A proline on a short helix of the target, a D-ribose pyranase from Alphaproteobacteria, sat in the middle of this site, ringed by aromatic side chains from an 89-residue minibinder. All structures and binding changes described here were computed, not measured.

Target sequence: MQYGADNRIINGTIAAALATLHHGEVIFIADAGGVIASSVQVPIVDLGIAPGLVSIEQLLPLLRDNGDIERAIVAEPMEAQSPQKYKFVVDTFGKERVTTVPYRPSMYAIRNASKLIIRTGDYSVHGNVALVGGYASADVKFIRNTEVGDIRILPD

Starting binder: MRKLTKEELAKGKFLLYAIMPAFKDDESREKVLKRNGYDFEQVKKVYDPKEYELFKEWQKEYDNNPESDGENLDEFHKAYQEFVKEKSQ

The predicted pose of the binder on its target:
Amino acid sequence: MQYGADNRIINGTIAAALATLHHGEVIFIADAGGVIASSVQVPIVDLGIAPGLVSIEQLLPLLRDNGDIERAIVAEPMEAQSPQKYKFVVDTFGKERVTTVPYRPSMYAIRNASKLIIRTGDYSVHGNVALVGGYASADVKFIRNTEVGDIRILPD
Amino acid sequence: MRKLTKEELAKGKFLLYAIMPAFKDDESREKVLKRNGYDFEQVKKVYDPKEYELFKEWQKEYDNNPESDGENLDEFHKAYQEFVKEKSQ
């Protein structure tokens, strides 16, 4: 087999956005149903290859595993109108890390203020998901192993 | 940060109201406003809790009967301003 890691992101623009994502910054995952006006000044990575490709089920776990994501934001109508997709978002991030907001104008205001838009082929009604950057390494402590000089997370 | 005009303050308030429930803290809200060219401290000075309640009322009504399928924040802001005029007197 000549495959790399299964959850690796190889798109350089997406990888760079995740690596530089700070607290309160947003990567916006846009569904396929909307037209993003040319006046929106946010960089766009277009992964809308075909209906259902790339889907949020394919994309969200990769972003979660390759970025420090504290919360996902979805529109309030998503739960009622795309219940299986909403459940997928909740399962991916945990219910406590999913925030709902009113649809208009809030979801578009968030999109227009994001660091990056990733457009998908997902036609789910209200299928937009905004991902908010978290605090890097807040739960991780570095220990230095003094016996062999290795660098480890140290207790404070 | 340069002094915002009256029009810029109105737009900044509208943006702040729109994103208010999306973020858990003012640091995050400040980053959103700054990315869009709005100084958070100036916008905060014109923030009005009574107007925010009116914004939420408008938002609920607008989502139920939008004037267009558009995604244009300026159109949303105009609709909000008309709503405020009608309600304020």
């Amino acid at each position: 087999m000549q495959y790399g890691a299964d959850n690796r992101i190889i798109n350089g623009t997406i990888a760079a956005a995740l690596a530089t994502l700070h607290h309160g910054e947003v990567i916006f995952i846009a569904d396929a149903g909307g037209v993003i006006a040319s006046s929106v000044q946010v960089p766009i990575v277009d992964l809308g290859i075909a209906p259902g490709l790339v889907s949020i089920e394919q994309l969200l776990p990769l972003l979660r595993d390759n970025g420090d994501i504290e919360r996902a934001i979805v529109a309030e109508p998503m739960e009622a109108q795309s219940p299986q997709k909403y459940k997928f978002v909740v399962d991916t991030f945990g219910k406590e890390r999913v925030t709902t907001v009113p649809y208009r104008p809030s979801m578009y205001a968030i999109r227009n203020a994001s660091k990056l838009i990733i457009r998908t082929g997902d036609y789910s009604v209200h299928g937009n998901v905004a991902l908010v950057g978290g605090y890097a390494s807040a739960d991780v402590k570095f220990i230095r192993n003094t016996e062999v000089g290795d660098i480890r997370i140290l207790p404070d | 940060m340069r002094k915002l005009t009256k029009e810029e303050l109105a737009k900044g308030k509208f943006l702040l109201y729109a994103i208010m429930p999306a973020f858990k803290d003012d640091e995050s809200r400040e980053k959103v406003l700054k990315r869009n060219g709005y100084d958070f401290e100036q916008v905060k000075k014109v923030y009005d809790p009574k107007e925010y309640e009116l914004f939420k009322e408008w938002q609920k009504e607008y989502d139920n009967n939008p004037e267009s399928d558009g995604e244009n924040l300026d159109e949303f802001h105009k609709a909000y301003q008309e709503f405020v005029k009608e309600k304020s007197q």

That proline was Pro105, and the binder's Phe14, Phe55, Trp58 and Phe76 surrounded it. The binder's fourth helix also lay against target Arg104, while its second helix ran past target His23, Glu25 and Ala113. Each step made one or two replacements in the best binder so far, the incumbent.

## Step 1: V32I

The predicted verdict on V32I was greatly improved binding, and the variant became the incumbent. Val32, on the binder's second helix, had rested against target Ala113, whereas isoleucine only grazed Ala113 and Gly24. Those contacts hardly explain so large a gain. The extra carbon may have adjusted the fit nearby, since binder Ala22 left target Ile110 and, along with binder Phe23, reached target Ile73.

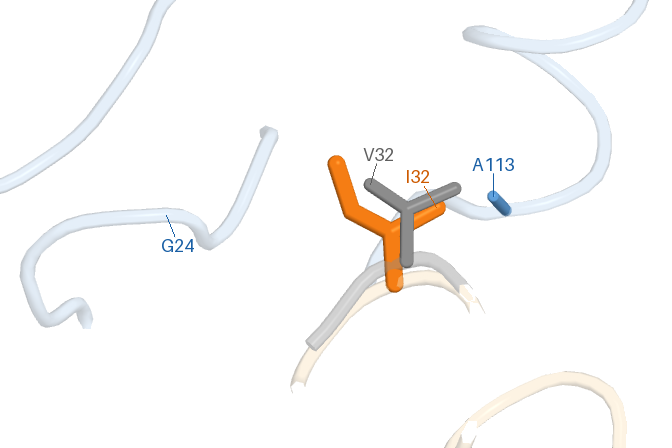
V32I near target Gly24 and Ala113, with the old side chain gray, the new one orange and target residues blue. Only one of the repeated predictions is pictured each time, with dashes for its possible hydrogen bonds; the text follows the consensus of the predictions, so the two can differ.

## Step 2: D63N and F76L

D63N with F76L was likely an improvement, and both were carried forward. On the fourth helix, Asp63 had hydrogen-bonded to the backbone of target Tyr103 and Arg104; asparagine held only Arg104. On the fifth helix, Leu76 kept the phenylalanine's contacts with target Arg104 and Pro105 but gave up Tyr108. Binder Ala18 also met Pro105, suggesting a closer fit around the proline, though neither replacement could be credited alone.

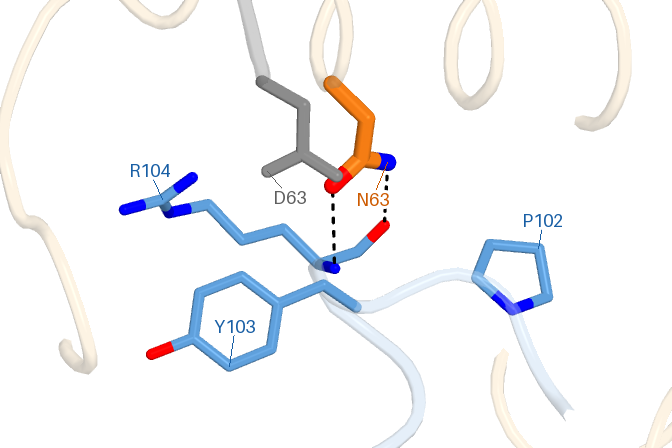
D63N beside target Pro102, Tyr103 and Arg104.

## Step 3: L73F

For L73F, predicted binding moved in neither direction, so the incumbent stayed. Leu73, on the fifth helix, had lain across target Tyr108, Ala109 and Asn112. Phenylalanine kept Ala109 and traded the others for Pro105, so the larger ring apparently redistributed the packing without improving it.

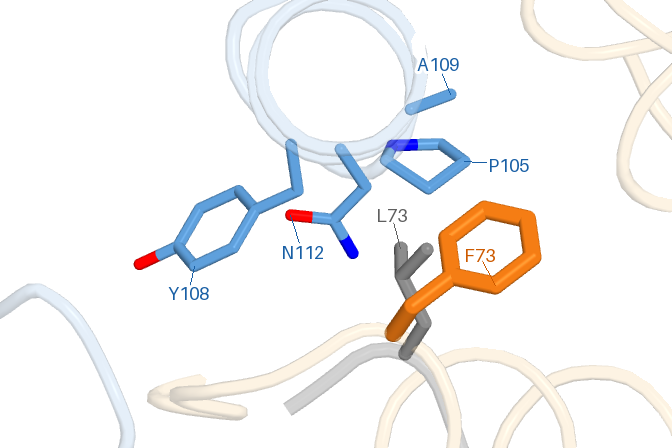
L73F with target Pro105, Tyr108, Ala109 and Asn112.

## Step 4: R29K and L73S

The affinity of the R29K and L73S variant was estimated to be close to the incumbent's, and it was not kept. Position 29, on the second helix, had no lasting target contact as arginine or lysine. Ser73 lost the leucine's contacts with target Tyr108, Ala109 and Asn112, which suggested that this packing contributed little.

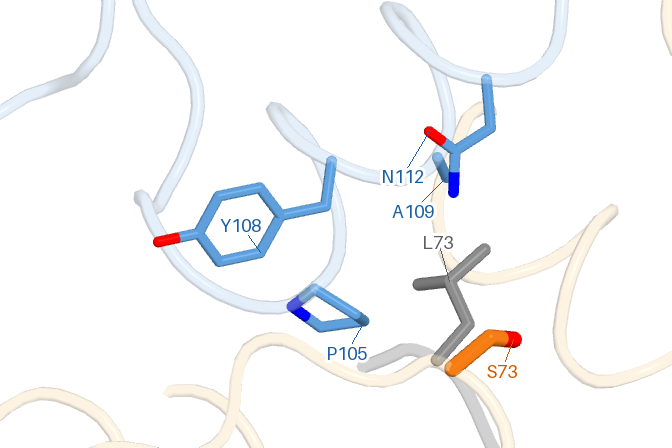
L73S opposite target Pro105, Tyr108, Ala109 and Asn112.

## Step 5: W58V

Next to the incumbent, the W58V variant was predicted to bind far worse, and it was dropped. Trp58, on the fourth helix, had pressed against target Pro105, while valine made no stable contact. Aromatic faces pair well with proline rings, and a short branched side chain probably left that enclosure open on one side.

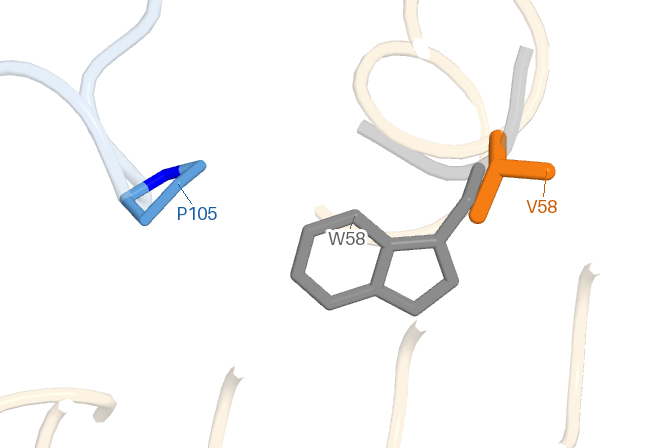
W58V and target Pro105.

## Step 6: K24Q

The computed outcome for K24Q, compared with the incumbent, was a wash, so lysine stayed. In the loop after the binder's first helix, Lys24 had no persistent partner. Glutamine brushed target Ile143, Arg144 and Asn145, seemingly too lightly to matter.

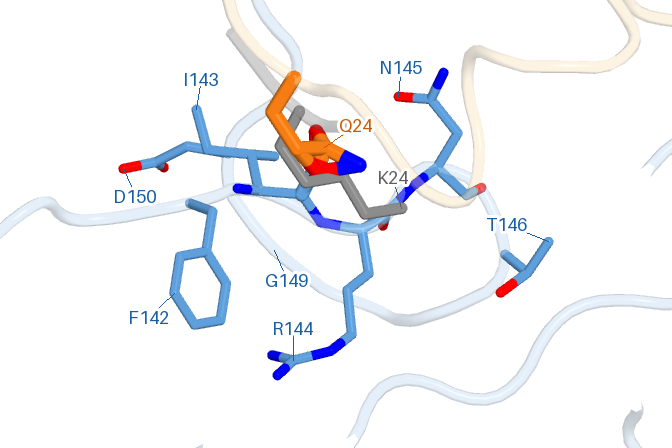
K24Q near target Ile143, Arg144 and Asn145.

## Step 7: I19E and A22E

The predicted verdict on I19E with A22E was sharply reduced binding, and neither was kept. Both sat on the first helix. Ile19 had lightly touched target Ala109 and Ile110, which Glu19 no longer did. Glu22 retained the alanine's backbone hydrogen bond to target Arg71, added a salt bridge to it and a hydrogen bond to Thr99, and exchanged Ile73 for Val101. Placing charges beside nonpolar surface may have cost more than the new bonds returned, but either replacement could have been responsible.

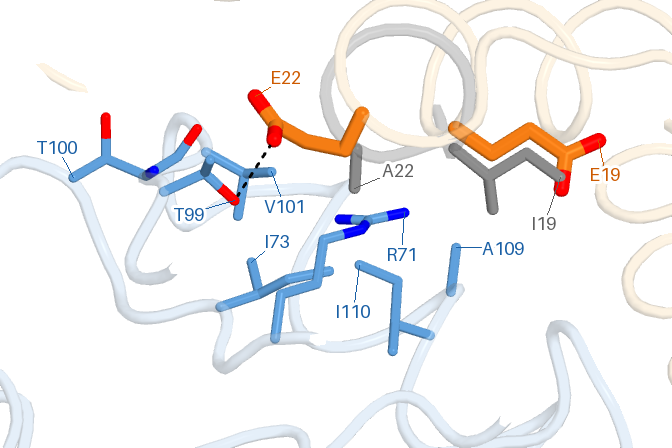
I19E and A22E among target Arg71, Ile73, Thr99, Val101, Ala109 and Ile110.

## Step 8: R35H

R35H was likely a setback and was left behind. From the second helix, Arg35 had formed a salt bridge with target Glu25 and leaned on Ala113 and Lys115. Histidine kept only Ala113. Being shorter and mostly uncharged, it presumably could not stand in as a partner for the glutamate. Binder Ala22 also lost its hold on target Arg71 and Ile73.

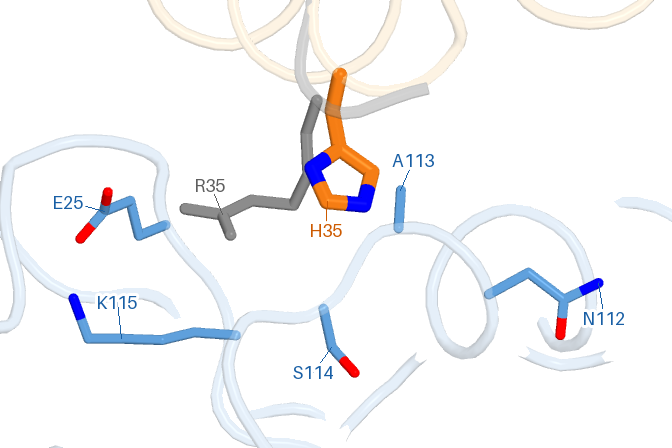
R35H with target Glu25, Ala113 and Lys115.

## Step 9: N63W

For N63W, the direction of predicted binding was downward, so asparagine remained. Asn63 had lain against target Arg104 and hydrogen-bonded to its backbone. Tryptophan instead contacted target Pro77 and Tyr103. An exposed backbone suits a compact polar partner, and added bulk seemed a poor substitute.

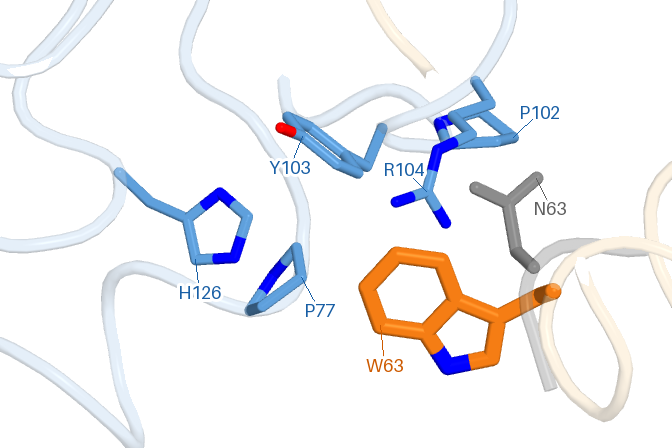
N63W beside target Pro77, Tyr103 and Arg104.

## Step 10: A22D and N63F

The affinity of the A22D and N63F variant was estimated to be far below the incumbent's, and it was discarded. Asp22 preserved the alanine's contacts with target Arg71 and Ile73, adding Val101 and a hydrogen bond to Thr99. Phe63, like tryptophan, abandoned target Arg104 for Pro77 and Tyr103. The lost backbone bond and an acid beside nonpolar residues were both plausible causes.

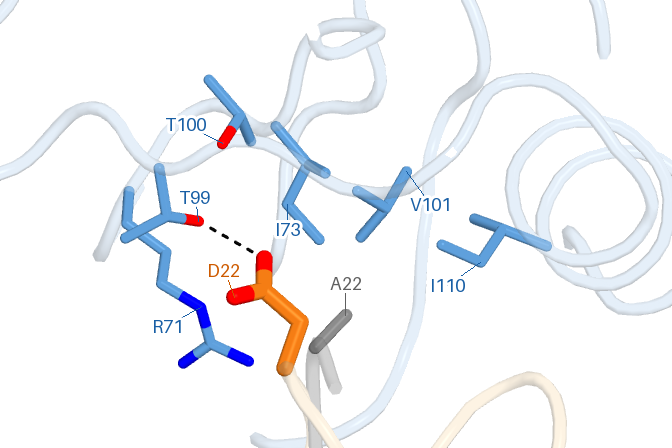
A22D with target Arg71, Ile73, Thr99 and Val101.

## Step 11: I19W

Against the incumbent, the I19W variant was modelled as binding far worse, and isoleucine stayed. Where Ile19 had skimmed target Ala109 and Ile110, tryptophan pressed on Ala109 and Asn112, and the whole binder shifted on the target. The ring was probably too large to fit in the original arrangement.

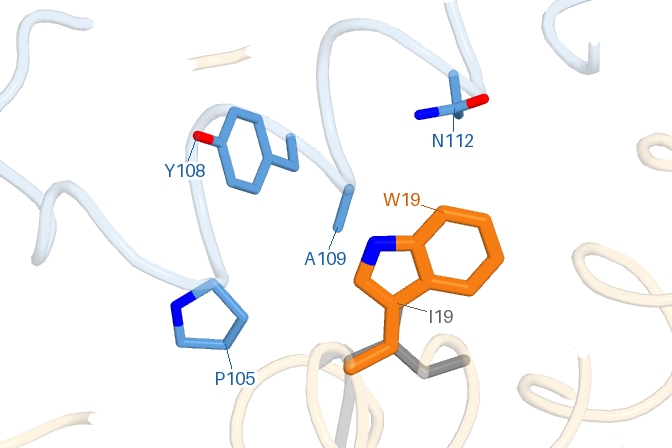
I19W near target Ala109 and Asn112, with the old binder overlaid on the new pose.

## Step 12: N36L

The predicted outcome for N36L was a gain, making this variant the incumbent. Asn36, on the second helix, had touched target Ala113; leucine covered both Ala113 and Asn112. A nonpolar side chain plausibly suited the alanine's methyl group better than an amide did. Binder Ile32 also settled against Ala113.

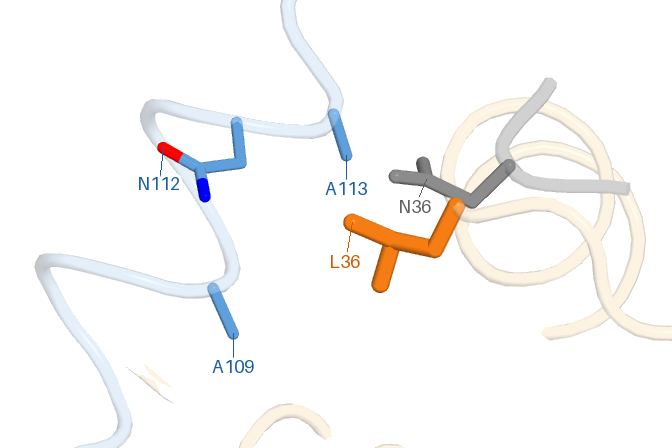
N36L beside target Ala109, Asn112 and Ala113.

## Step 13: E71F

The computed verdict on E71F was unchanged binding, so glutamate remained. In the loop before the binder's fifth helix, both side chains made only glancing contact with target Tyr108. The new ring apparently found no useful stacking there.

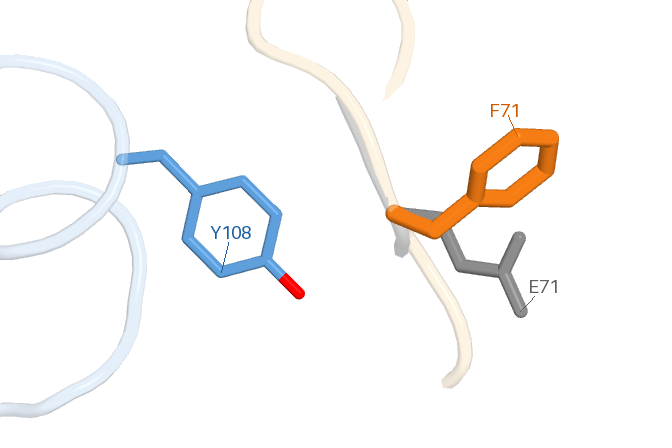
E71F and target Tyr108.

## Step 14: E27D and L73Q

E27D with L73Q was likely a wash and was not adopted. Glu27, on the second helix, had touched target His23 and hydrogen-bonded to Tyr135, and the shorter aspartate held neither. Gln73 kept target Tyr108 and Ala109, lost Asn112 and hydrogen-bonded to the Pro105 backbone. The effects may have cancelled, although the earlier tolerance at binder position 73 suggested that both were small.

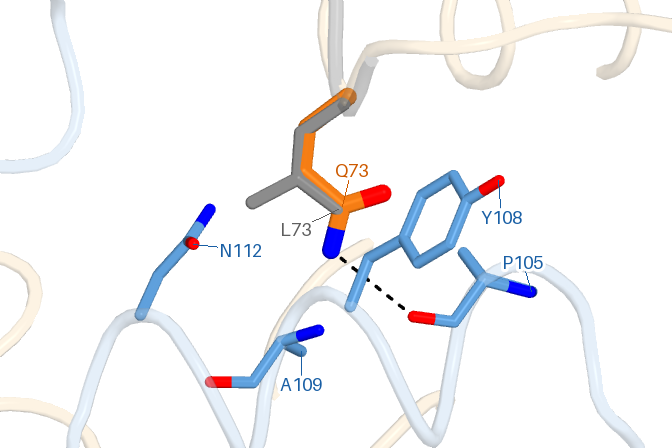
L73Q with target Pro105, Tyr108, Ala109 and Asn112, the old binder overlaid on the new pose.

## Step 15: L36I and N63P

For L36I with N63P, predicted binding went down, and the incumbent stood. Ile36 touched target Asn112 and Ala113, as leucine had. Pro63 hydrogen-bonded to target Arg104 through its own backbone but lost the asparagine's packing, and binder Gly70 lost its backbone bond to that arginine. Proline lacks a polar side chain and can strain a helix, making it the likelier cause, though it was not tried alone.

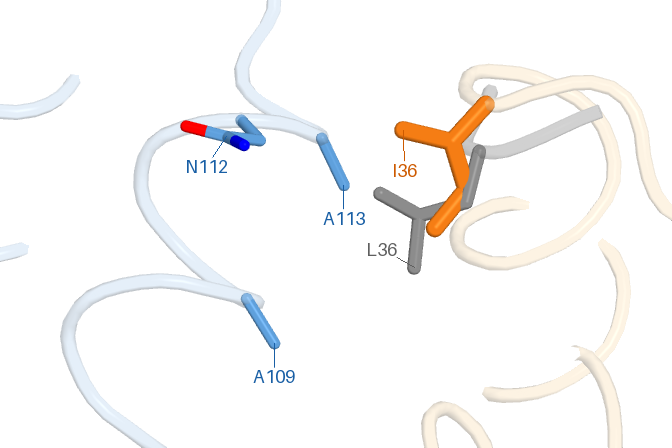
L36I near target Ala109, Asn112 and Ala113.

## Step 16: S28V and E71D

The S28V and E71D variant had an estimated affinity near the incumbent's and was set aside. On the second helix, Val28 exchanged the serine's hydrogen bond to target His23 for packing against His23 and Gly24. Asp71 met target Tyr108 more fully than glutamate had and formed a salt bridge with Arg111. Binder Asp25 also lost its hydrogen bond to His23, so gains and losses may have balanced.

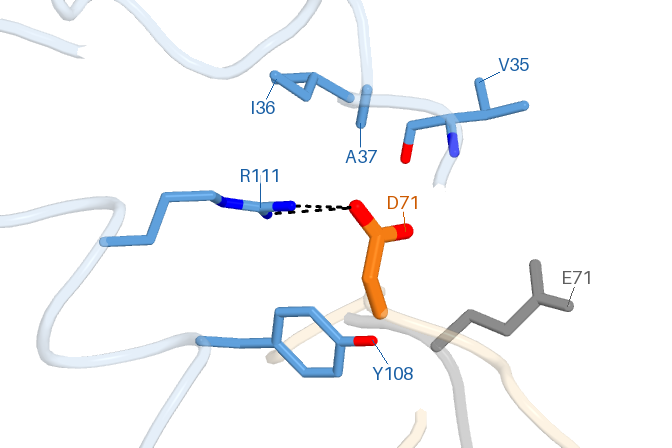
E71D beside target Tyr108 and Arg111.

## Step 17: N63D and E75D

Next to the incumbent, the N63D and E75D variant was predicted to bind about equally well, and it was not kept. Asp63 regained target Tyr103 while still holding the Arg104 backbone. Position 75, on the fifth helix, made no lasting contact with the target in either form. Aspartate and asparagine thus looked interchangeable at position 63, hinting that F76L mattered more in step 2.

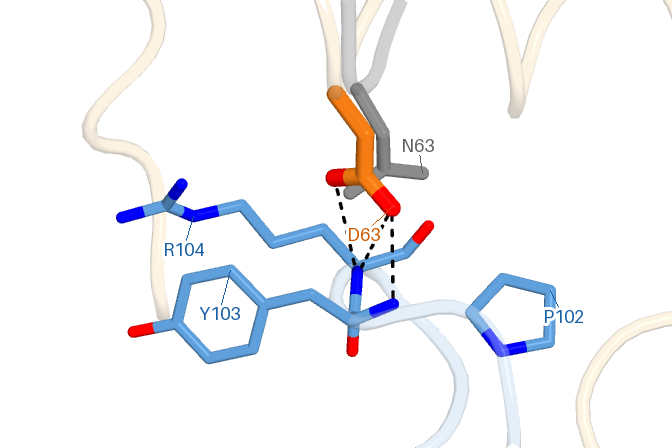
N63D with target Pro102, Tyr103 and Arg104.

## The resulting design

The best design of the series carried V32I, N36L, D63N and F76L. It was predicted to bind far better than the start, with a confidently modelled interface.

Final binder: MRKLTKEELAKGKFLLYAIMPAFKDDESREKILKRLGYDFEQVKKVYDPKEYELFKEWQKEYNNNPESDGENLDELHKAYQEFVKEKSQ

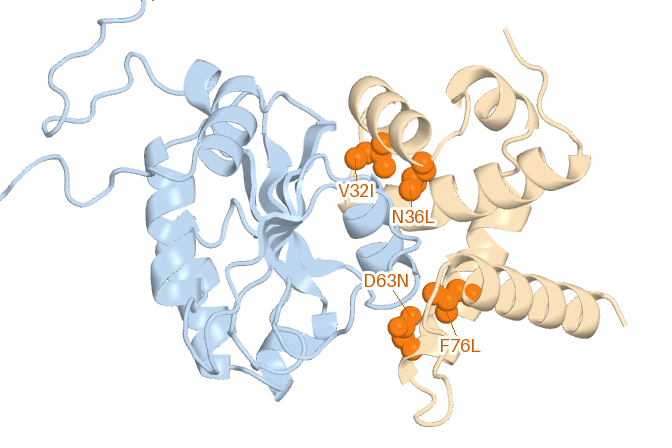
The final complex, with the target pale blue, the binder pale orange and side chains that differ from the start as orange spheres.

## What this target wanted

The predictions favored a nonpolar enclosure for target Pro105, with a large aromatic at binder position 58 and Leu76 alongside. Binder Phe14 and Phe55 completed it, and Phe23 covered a separate patch around target Val26 and Ile73, though those three were never varied. Binder position 63 did best as asparagine or aspartate, bonded to the target's Arg104 backbone. On the second helix, the favored arrangement was Ile32 and Leu36 around target Ala113, with Arg35 reaching target Glu25.

The predictions argued against shortening binder Trp58 or Arg35 and against tryptophan at positions 19 or 63. Acids at 19 or 22, and phenylalanine or proline at 63, also looked risky, though they appeared only in paired replacements. Binder positions 24, 27, 28, 29, 71, 73 and 75 tolerated what was tried, and new contacts there brought no predicted gain.